Client: Which surface of the target, a rhodanese domain-containing protein from the Parcubacteria group, does this nanobody cover? Here are both chains, each numbered sequentially.
Target sequence: MQVKQLKAEVGSGKDIMIVDVREHDEYEKGEKMDEATNIPMGQMFIEASQGRLPKDKKIITVCKSGTRCQIVAKELKEKGYDIEFLEGGMDAWKGE
Starting nanobody sequence: QVQLVESGGGLVQAGGSLRLACIASGRTDGRYDTAWFRQAPGKEREFVAAIRWNGGSTYYGESVKGRFTISRDNAKNTVYLQMNRLKPEDTAVYFCAAFGVGDTVDDDDENDLFWGQGTQVTVSS

The two are predicted to dock like this:
């Protein structure tokens, strides 16, 4: 998902779950989206395996540059989640 | 720009142990989180374990928690997966992946996802 599209979806109040998959200290020190919940990448895989992530709601993964969030989105999409990643991550988000 | 090579796979009896290594070469001066995944024939790829670039956080899939230990040696650019009390259901190709944390302003080649070629682990009953 491109930054412009995500900003539009957030601005319209769509019911989406935004997950920042950076480590907690990266998340706390870095620029972050107020709309996001922080679940580190490794923990995100654990949450999925325990059935604690919604399958009936769109999930958008965010990280710094798009790499970690892309891997999470790809792996969980194969398991039936409605999930995408923010292309370019927080680096692209703050550049908009 | 980073190459990953897995080693340490092989044939082992149930209850036995193996230690996999994920050895990084090339441009290794960046910060890379590392994860192990596995794929058995006819099954979806499964998350196994992950370790942060500084070794500070580790994560384990439920099927391996308590049996597998992930660790790293930054002097050797190597991440290890110690696999104890192996079961036949652990039989799979094991892949390591490296993820750049991408926090430098100078790194405009930040396609920071690299995969190894995989190493076969076979656990006989």
């Amino acid at each position: 998902m491109q930054v412009k599209q995500l900003k539009a979806e957030v601005g319209s109040g769509k019911d989406i779950m935004i997950v920042d998959v950076r480590e907690h200290d990266e998340y706390e020190k870095g620029e972050k989206m107020d709309e996001a919940t922080n679940i580190p990448m490794g923990q995100m895989f654990i949450e999925a395996s325990q059935g604690r992530l919604p399958k009936d709601k769109k999930i958008i993964t965010v990280c710094k540059s798009g790499t970690r969030c892309q891997i999470v989105a790809k792996e969980l999409k194969e398991k039936g989640y409605d999930i995408e990643f923010l292309e370019g991550g927080m680096d692209a988000w703050k550049g908009e | 720009q980073v190459q990953l090579v897995e080693s340490g796979g092989g044939l082992v009896q149930a209850g036995g142990s193996l230690r996999l290594a994920c050895i990084a070469s090339g441009r290794t001066d960046g910060r890379y989180d590392t994860a192990w995944f596995r794929q058995a024939p006819g099954k979806e790829r499964e998350f196994v374990a992950a370790i942060r670039w500084n070794g500070g956080s580790t994560y384990y899939g439920e099927s391996v928690k308590g049996r597998f230990t992930i660790s790293r040696d930054n002097a050797k650019n190597t991440v290890y997966l110690q696999m104890n009390r192996l079961k036949p259901e652990d039989t799979a190709v094991y892949f390591c992946a490296a993820f750049g944390v991408g926090d430098t302003v100078d790194d405009d080649d930040e396609n920071d996802l690299f995969w190894g070629q995989g190493t076969q682990v076979t656990v006989s009953s």

Consultant: It covers a largely helical face with a greasy middle and charged edges. On the target, Met41, Phe45, Ile46 and Ile71 supply the hydrophobic part. Glu23, Asp25 and Glu75 are acidic, while Arg68 and Lys79 are basic. The nanobody's Phe37 and Phe47 pack on target Phe45, its Arg45 pairs with Glu75, and its Glu44 pairs with Lys79. CDR2 works around Glu23, and CDR3 lies over Met41, Thr67, Arg68 and Ile71. Nothing here is measured: the structures and every effect on binding are a model's predictions. The starting design is the first current lead.

Client: The first step is p.Tyr59Phe/Val101Ile/Gly102Pro/Asp103Asn, one replacement in CDR2 and three in CDR3. How does it fare?

Consultant: Together, the four are predicted to be very harmful, so the current lead stays. In the lead, Tyr59 hydrogen-bonds to target Glu23 and packs on Pro40, Gly42, Gln43 and Ile46. Val101 packs on Arg68, while Gly102 and Asp103 only graze Lys64. The model finds no trustworthy placement for the variant, so its new contacts can't be read. Phe lacks the hydroxyl that Tyr has, which may contribute, but this step can't separate the four.

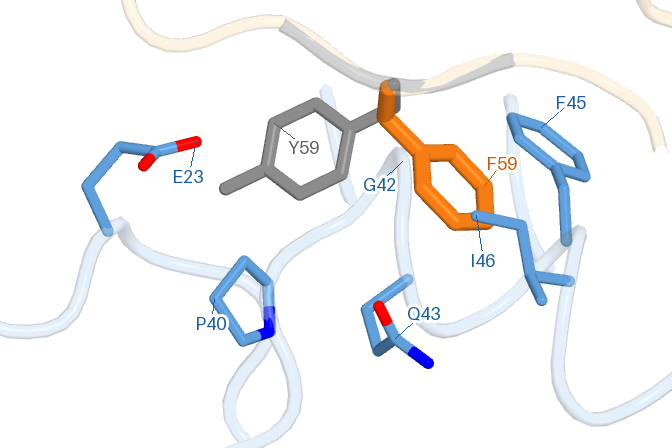
Close-up of p.Tyr59Phe laid onto the earlier pose, old side chain gray, new one orange, and target Glu23, Pro40, Gly42, Gln43, Phe45 and Ile46 blue. Here and below, any dashes link polar atoms that lie close in one sampled model; the text counts only contacts that most of the models share.

Client: And p.Gly102Ser alone, in CDR3?

Consultant: It is a poorer predicted binder, and the current lead is unchanged. Gly102 makes only slight contact with target Lys64, and the variant has no reliable pose to compare. Perhaps even a small side chain is unwelcome here, though the contacts don't show why.

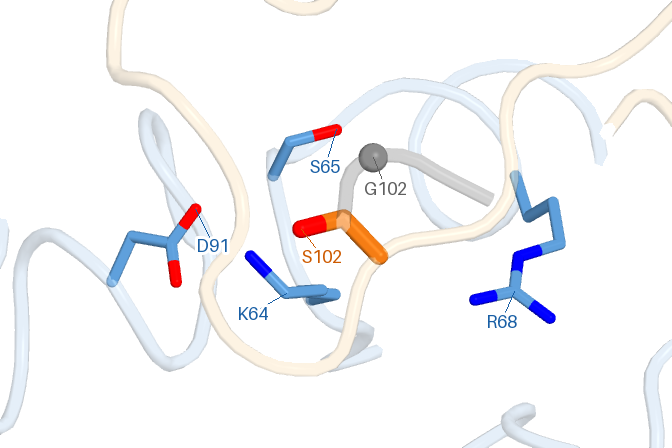
Close-up of p.Gly102Ser laid onto the earlier pose, near target Lys64, Ser65, Arg68 and Asp91.

Client: Next door in CDR3, what does p.Asp103Gln do?

Consultant: This replacement is computed to be strongly unfavorable, so it is dropped. Asp103 sits at the edge of target Lys64, and no dependable pose emerges for Gln103. Gln is neutral, so losing a negative charge beside a lysine is a plausible cost.

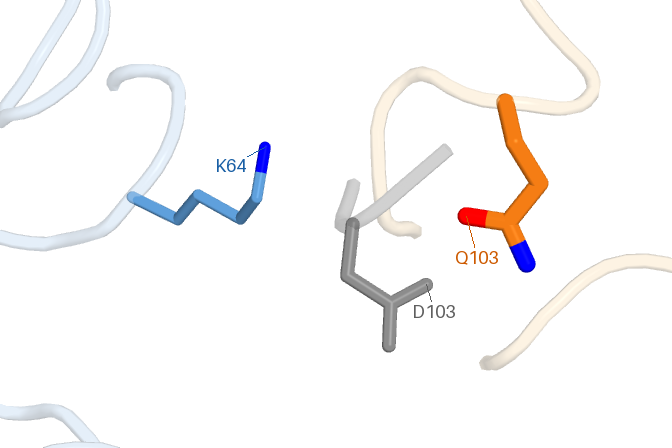
Close-up of p.Asp103Gln laid onto the earlier pose, near target Lys64.

Client: What about p.Asp33Glu/Tyr59His/Phe99Leu/Asp103Asn, which touches all three CDRs?

Consultant: The combination is a much poorer predicted binder, and the current lead stands. Asp33 in CDR1 lies near target Glu23, a like charge. Tyr59 bonds to that same Glu23, Phe99 packs on Met41 and Ile71, and Asp103 skims Lys64. The variant's placement is too uncertain to show what replaces these contacts, and none of the four can be singled out.

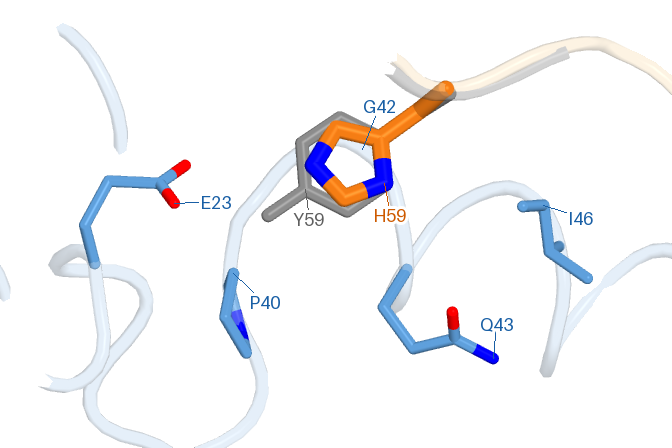
Close-up of p.Tyr59His laid onto the earlier pose, near target Glu23, Pro40, Gly42, Gln43 and Ile46.

Client: Does p.Asp103Arg, a reversal of charge in CDR3, behave differently from Gln?

Consultant: It is predicted to be harmful, though less severely than Gln, and is not kept. The binder settles in a different pose, where Arg103 has no lasting contact with the target. A positive charge near Lys64 should be unwelcome, but charge alone doesn't explain why Gln fares worse still.

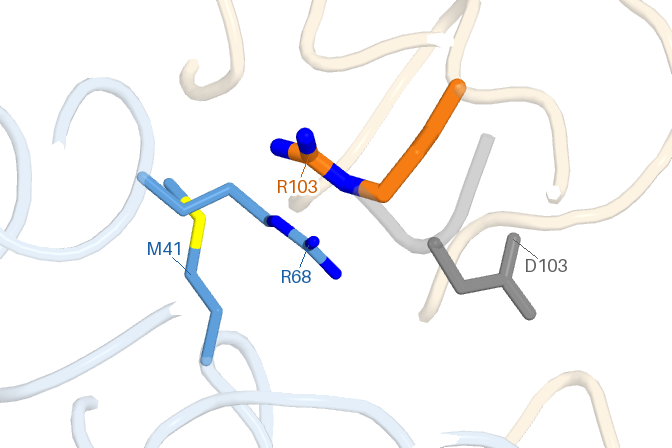
Close-up of p.Asp103Arg, with the old binder laid onto the new pose, near target Met41 and Arg68.

Client: In CDR2, how does p.Arg52Tyr do?

Consultant: It is computed to be very unfavorable, and the current lead remains. Arg52 packs on target Glu23 and forms a salt bridge with Asp25. No confident arrangement is found for Tyr52. A bulky aromatic ring may simply suit this acidic spot poorly.

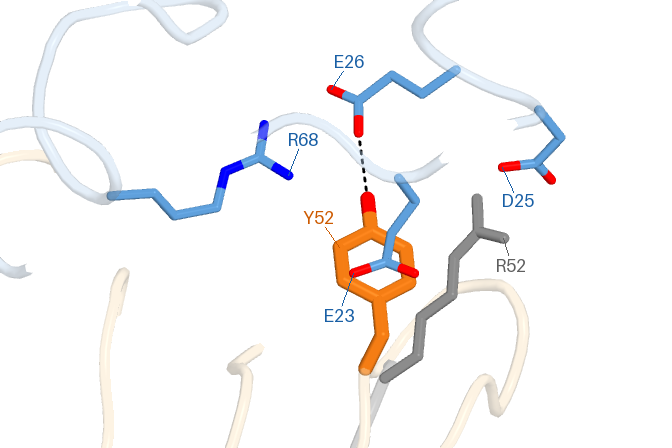
Close-up of p.Arg52Tyr near target Glu23, Asp25, Glu26 and Arg68.

Client: Then p.Ser57Thr/Tyr59Trp/Asp103Leu/Asp112Glu, two replacements in CDR2 and two in CDR3?

Consultant: As a set they are predicted to be very harmful, so none is carried forward. Ser57 and Tyr59 both hydrogen-bond to target Glu23, Asp103 brushes Lys64, and Asp112 packs on Thr67. The model gives no usable pose for the variant. Trp is larger than Tyr and has no hydroxyl, a possible handicap at 59, but the blame can't be divided.

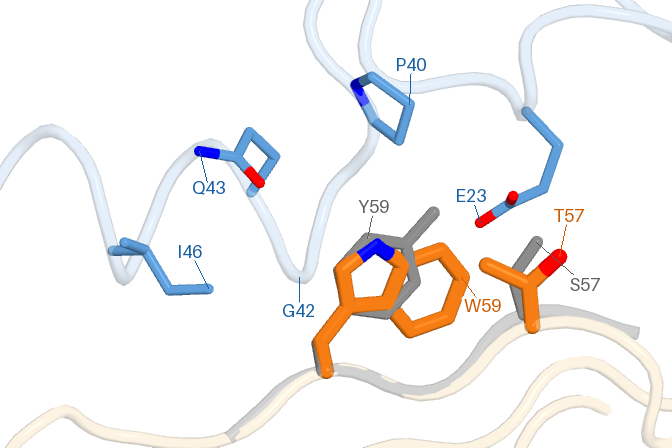
Close-up of p.Tyr59Trp and p.Ser57Thr laid onto the earlier pose, near target Glu23, Pro40, Gly42, Gln43 and Ile46.

Client: What happens with p.Phe99Ile, in CDR3?

Consultant: It is a much better predicted binder and becomes the current lead. Phe99 packs on target Met41 and Ile71; Ile99 keeps both and adds Thr67 and Arg68. Elsewhere, the nanobody's Phe37 now reaches Ile71 and Arg52 gains a salt bridge with Glu26, while Leu113 loses its packing on Ile71. A compact, greasy side chain probably fits this patch better than a flat ring.

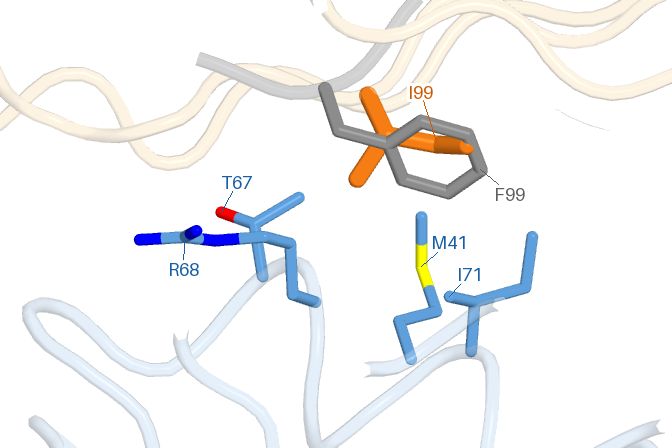
Close-up of p.Phe99Ile near target Met41, Thr67, Arg68 and Ile71.

Client: On that lead, what does p.Asp33Glu in CDR1 do by itself?

Consultant: The replacement is predicted to be helpful, and it joins p.Phe99Ile in the current lead. Glu33 still faces the like charge of target Glu23, so the gain doesn't come from removing that clash. What is new is packing on Met41, probably because Glu is longer than Asp. The nanobody's Phe47 also picks up Ile46.

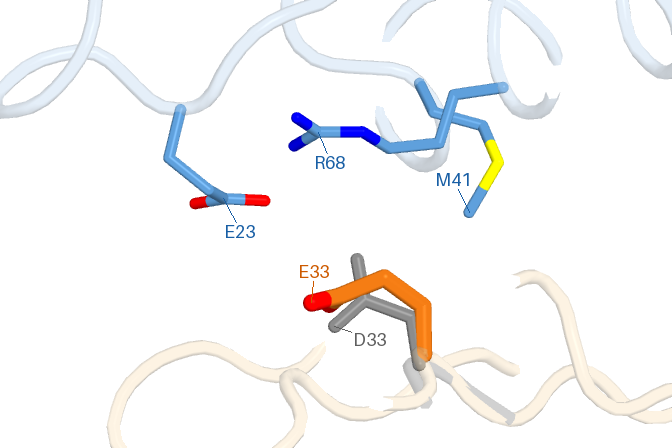
Close-up of p.Asp33Glu near target Glu23, Met41 and Arg68.

Client: How about p.Glu33Asp/Ile99Asn/Asn111Tyr/Asp112Val, spanning CDR1 and CDR3?

Consultant: This group is computed to be highly unfavorable, leaving the current lead in place. Glu33 packs on target Met41, and Ile99 covers Met41, Thr67, Arg68 and Ile71. Asn111 and Asp112 touch the helix around Thr67 only lightly. The variant's pose can't be trusted. Putting a polar Asn where Ile meets a greasy patch is one likely cost, but this step doesn't isolate it.

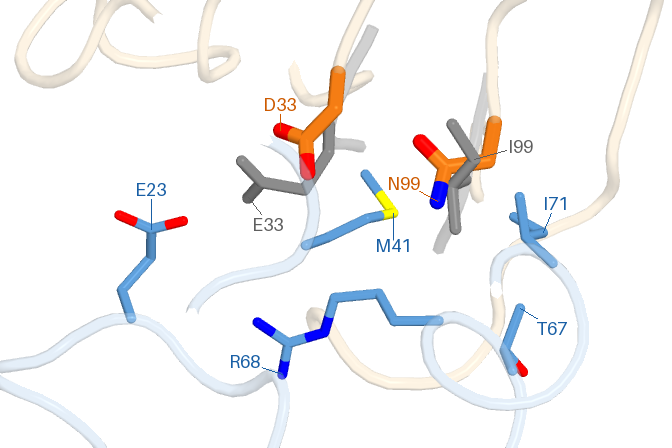
Close-up of p.Ile99Asn and p.Glu33Asp near target Glu23, Met41, Thr67, Arg68 and Ile71.

Client: Late in CDR3, what does p.Glu110Gln change?

Consultant: It is predicted to be harmless, with no real gain or loss, so the current lead keeps Glu110. That residue's backbone hydrogen-bonds to target Thr67, and Gln110 has no steady contact. Since the bond doesn't involve the side chain, its loss isn't directly explained by the change in charge, and it seems to matter little.

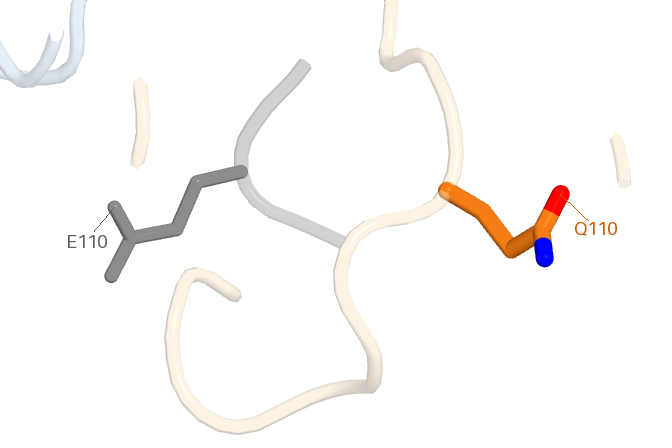
Close-up of p.Glu110Gln, with the old binder laid onto the new pose and no target residue close enough to be drawn.

Client: And p.Ile99Asn on its own?

Consultant: Alone, it is a much poorer predicted binder, and Ile99 stays. Asn99 hydrogen-bonds to target Gln70 and packs on Thr67 and Gln70, but gives up Met41, Arg68 and Ile71. The pose shifts, too: Phe47 loses Ile46, Ser57 loses its bond to Glu23, and Tyr59 loses Pro40. One new polar contact probably can't repay the lost hydrophobic packing.

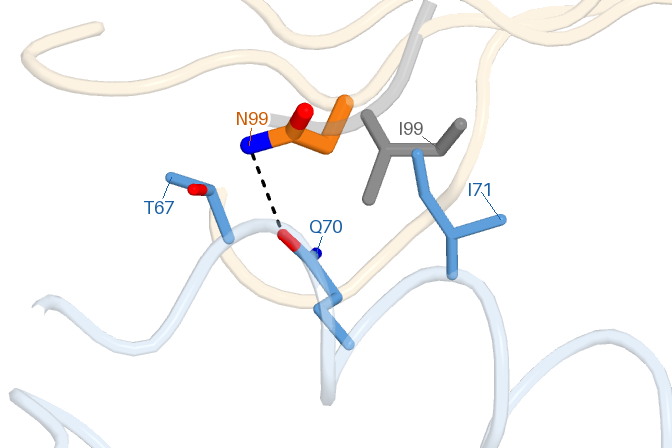
Close-up of p.Ile99Asn, with the old binder laid onto the new pose, near target Thr67, Gln70 and Ile71.

Client: Back at the CDR3 glycine, how does p.Gly102Ile turn out?

Consultant: It is computed to be unfavorable and is left out. In the current lead, Gly102 makes a backbone hydrogen bond to target Lys64; Ile102 has no stable contact. As with Ser, the likeliest reading is that a side chain gets in the way here.

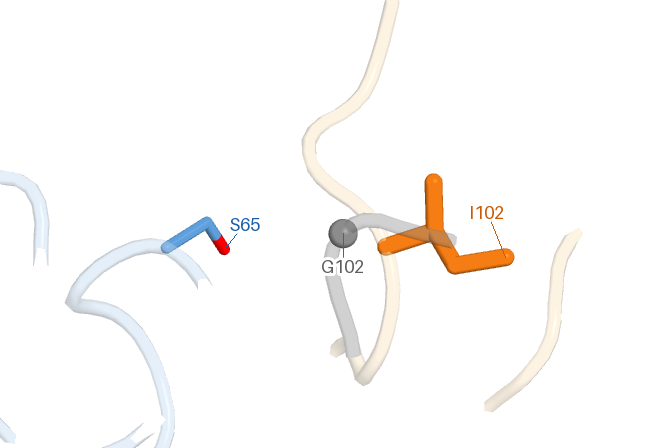
Close-up of p.Gly102Ile near target Ser65.

Client: What of p.Tyr59Arg/Gly100Asp/Asn111Phe/Leu113Phe, one replacement in CDR2 and three in CDR3?

Consultant: Combined, they are predicted to be very harmful, and the current lead holds. Tyr59 bonds to target Glu23 and packs around it, and Leu113 packs on Ile71. Gly100 and Asn111 have only marginal contact near Thr67. No believable pose comes back, so the contacts can't tell which replacement does the damage.

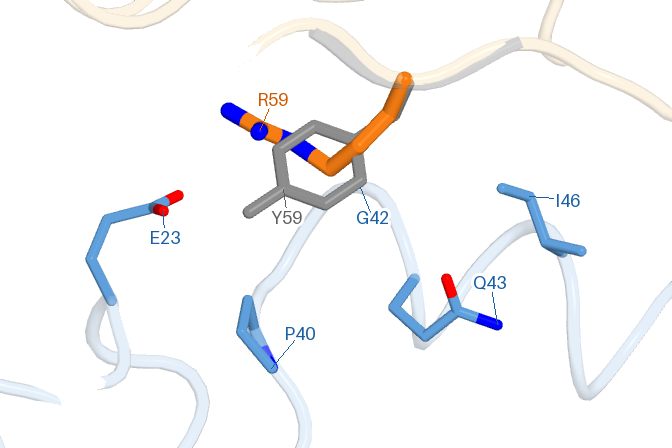
Close-up of p.Tyr59Arg laid onto the earlier pose, near target Glu23, Pro40, Gly42, Gln43 and Ile46.

Client: Another CDR3 set is p.Gly100Phe/Val105Ala/Glu110Gln/Leu113Tyr. How does it compare?

Consultant: The set is a better predicted binder, and all four replacements enter the current lead. Tyr113 packs on target Thr67, Gln70 and Ile71, where Leu113 reaches only Ile71; its larger aromatic side chain may help. Phe100 gains a hydrogen bond to Thr67, but through its backbone, not its ring. Val101's backbone and Asn111 each gain a hydrogen bond to Ser65. Residue 105 has no steady contact before or after, and Gln110 loses the backbone bond to Thr67. The credit belongs to the group.

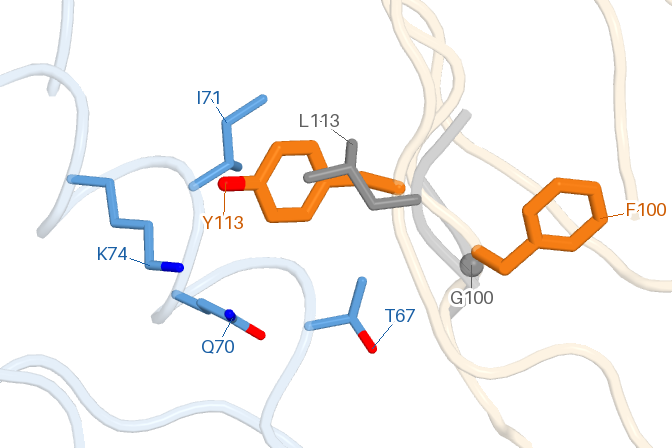
Close-up of p.Leu113Tyr and p.Gly100Phe near target Thr67, Gln70, Ile71 and Lys74.

Client: Returning to CDR2, what does p.Arg52Gln do?

Consultant: It makes no meaningful difference by prediction, so Arg52 is retained. Gln52 still packs on target Glu23 but loses the salt bridge with Asp25. That charge pair therefore seems dispensable, and its loss is unlikely to be what sinks Tyr at this position.

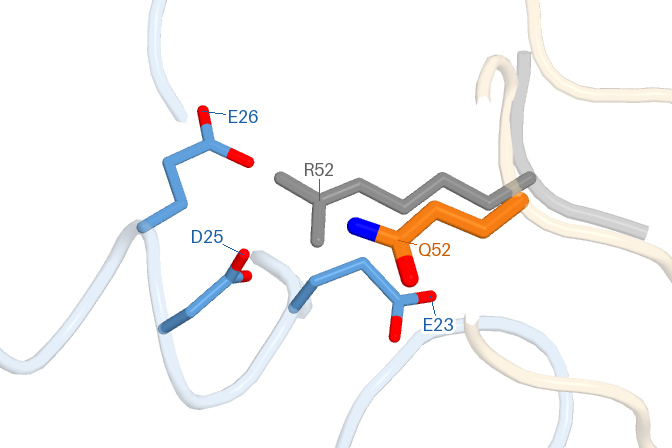
Close-up of p.Arg52Gln near target Glu23, Asp25 and Glu26.

Client: And p.Tyr59Phe, this time without companions?

Consultant: By itself it is predicted to be very harmful, and Tyr59 remains. Tyr59 hydrogen-bonds to target Glu23 and packs on Glu23, Pro40, Gly42 and Gln43. The variant has no dependable pose. Phe keeps the ring and loses only the hydroxyl, so the polar contact with Glu23 is probably important.

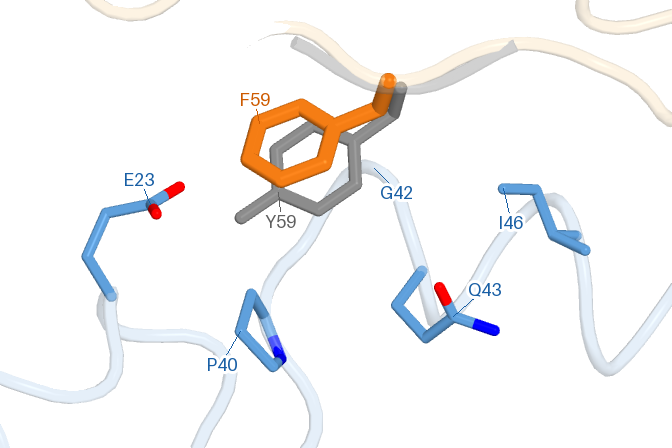
Close-up of p.Tyr59Phe laid onto the earlier pose, near target Glu23, Pro40, Gly42, Gln43 and Ile46.

Client: Near the end of CDR3, how does p.Tyr113Asn fare?

Consultant: It is computed to be neutral, and the current lead keeps Tyr113. Asn113 gives up packing on target Gln70 and Ile71 but still packs on Thr67, and its side chain hydrogen-bonds to Thr67's backbone. Asn111 loses its bond to Ser65. The new polar contact may offset the lost packing.

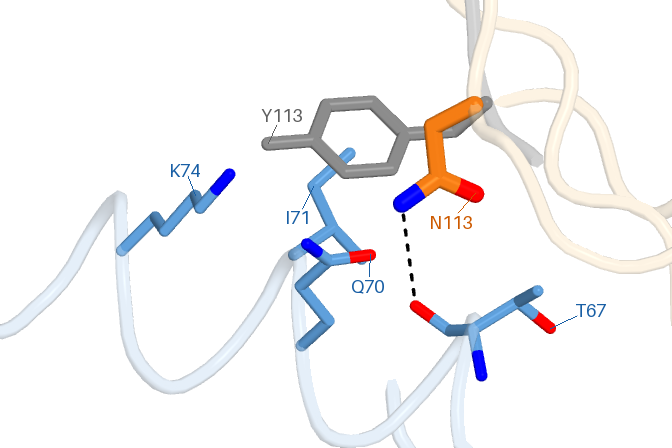
Close-up of p.Tyr113Asn near target Thr67, Gln70, Ile71 and Lys74.

Client: And p.Thr104Gly, also in CDR3?

Consultant: This one is predicted to be harmless, so Thr104 stays. Thr104 only grazes target Lys64, and Gly104 has no steady contact, so there is little to lose.

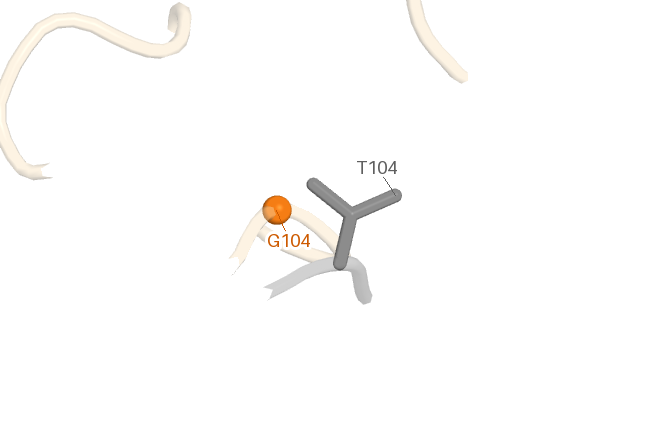
Close-up of p.Thr104Gly, with no target residue close enough to be drawn.

Client: Which design ends up as the overall best?

Consultant: It is the current lead, carrying p.Asp33Glu/Phe99Ile/Gly100Phe/Val105Ala/Glu110Gln/Leu113Tyr. It is a much better predicted binder than the starting design, though whether it really binds is unknown.
Final nanobody sequence: QVQLVESGGGLVQAGGSLRLACIASGRTDGRYETAWFRQAPGKEREFVAAIRWNGGSTYYGESVKGRFTISRDNAKNTVYLQMNRLKPEDTAVYFCAAIFVGDTADDDDQNDYFWGQGTQVTVSS

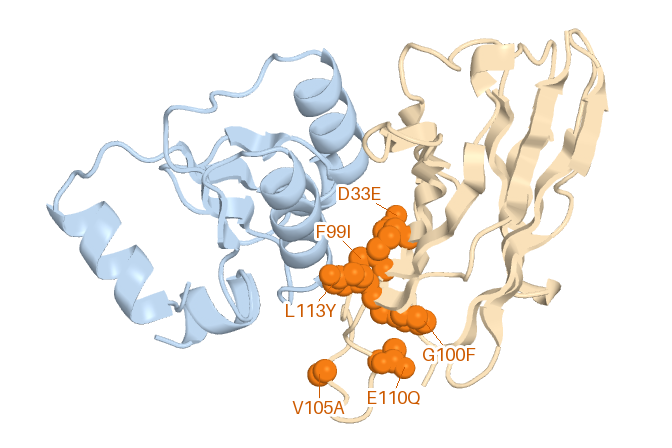
The whole final complex, target pale blue and binder pale orange, with side chains that differ from the start as orange spheres.

Client: So what does this target want from a binder?

Consultant: The predictions favor a compact hydrophobic residue at 99, over target Met41 and Ile71. Ile does best; polar Asn is harmful even alone. At 59 they favor Tyr, which both packs and hydrogen-bonds at Glu23. Phe alone fails, and His, Trp and Arg fail only in mixed sets. Glu at 33 is favored over Asp, apparently for its reach to Met41.

Near Lys64, keep Gly at 102, since Ser and Ile are each harmful, and Asp at 103, since Gln and Arg are too. Position 52 accepts Arg or Gln but not Tyr. Position 113 accepts Tyr or Asn, and 104 and 110 look tolerant. The benefit of Phe100 and Tyr113 is known only as part of a set.

The framework also carries much of the interface: Phe37 and Phe47 on Phe45, Glu44 with Lys79, and Arg45 with Glu75. None of these is varied here, so keeping them is a cautious choice, not a tested one. Above all, avoid polar residues over the greasy patch, side chains at 102, and the loss of Tyr59's hydroxyl.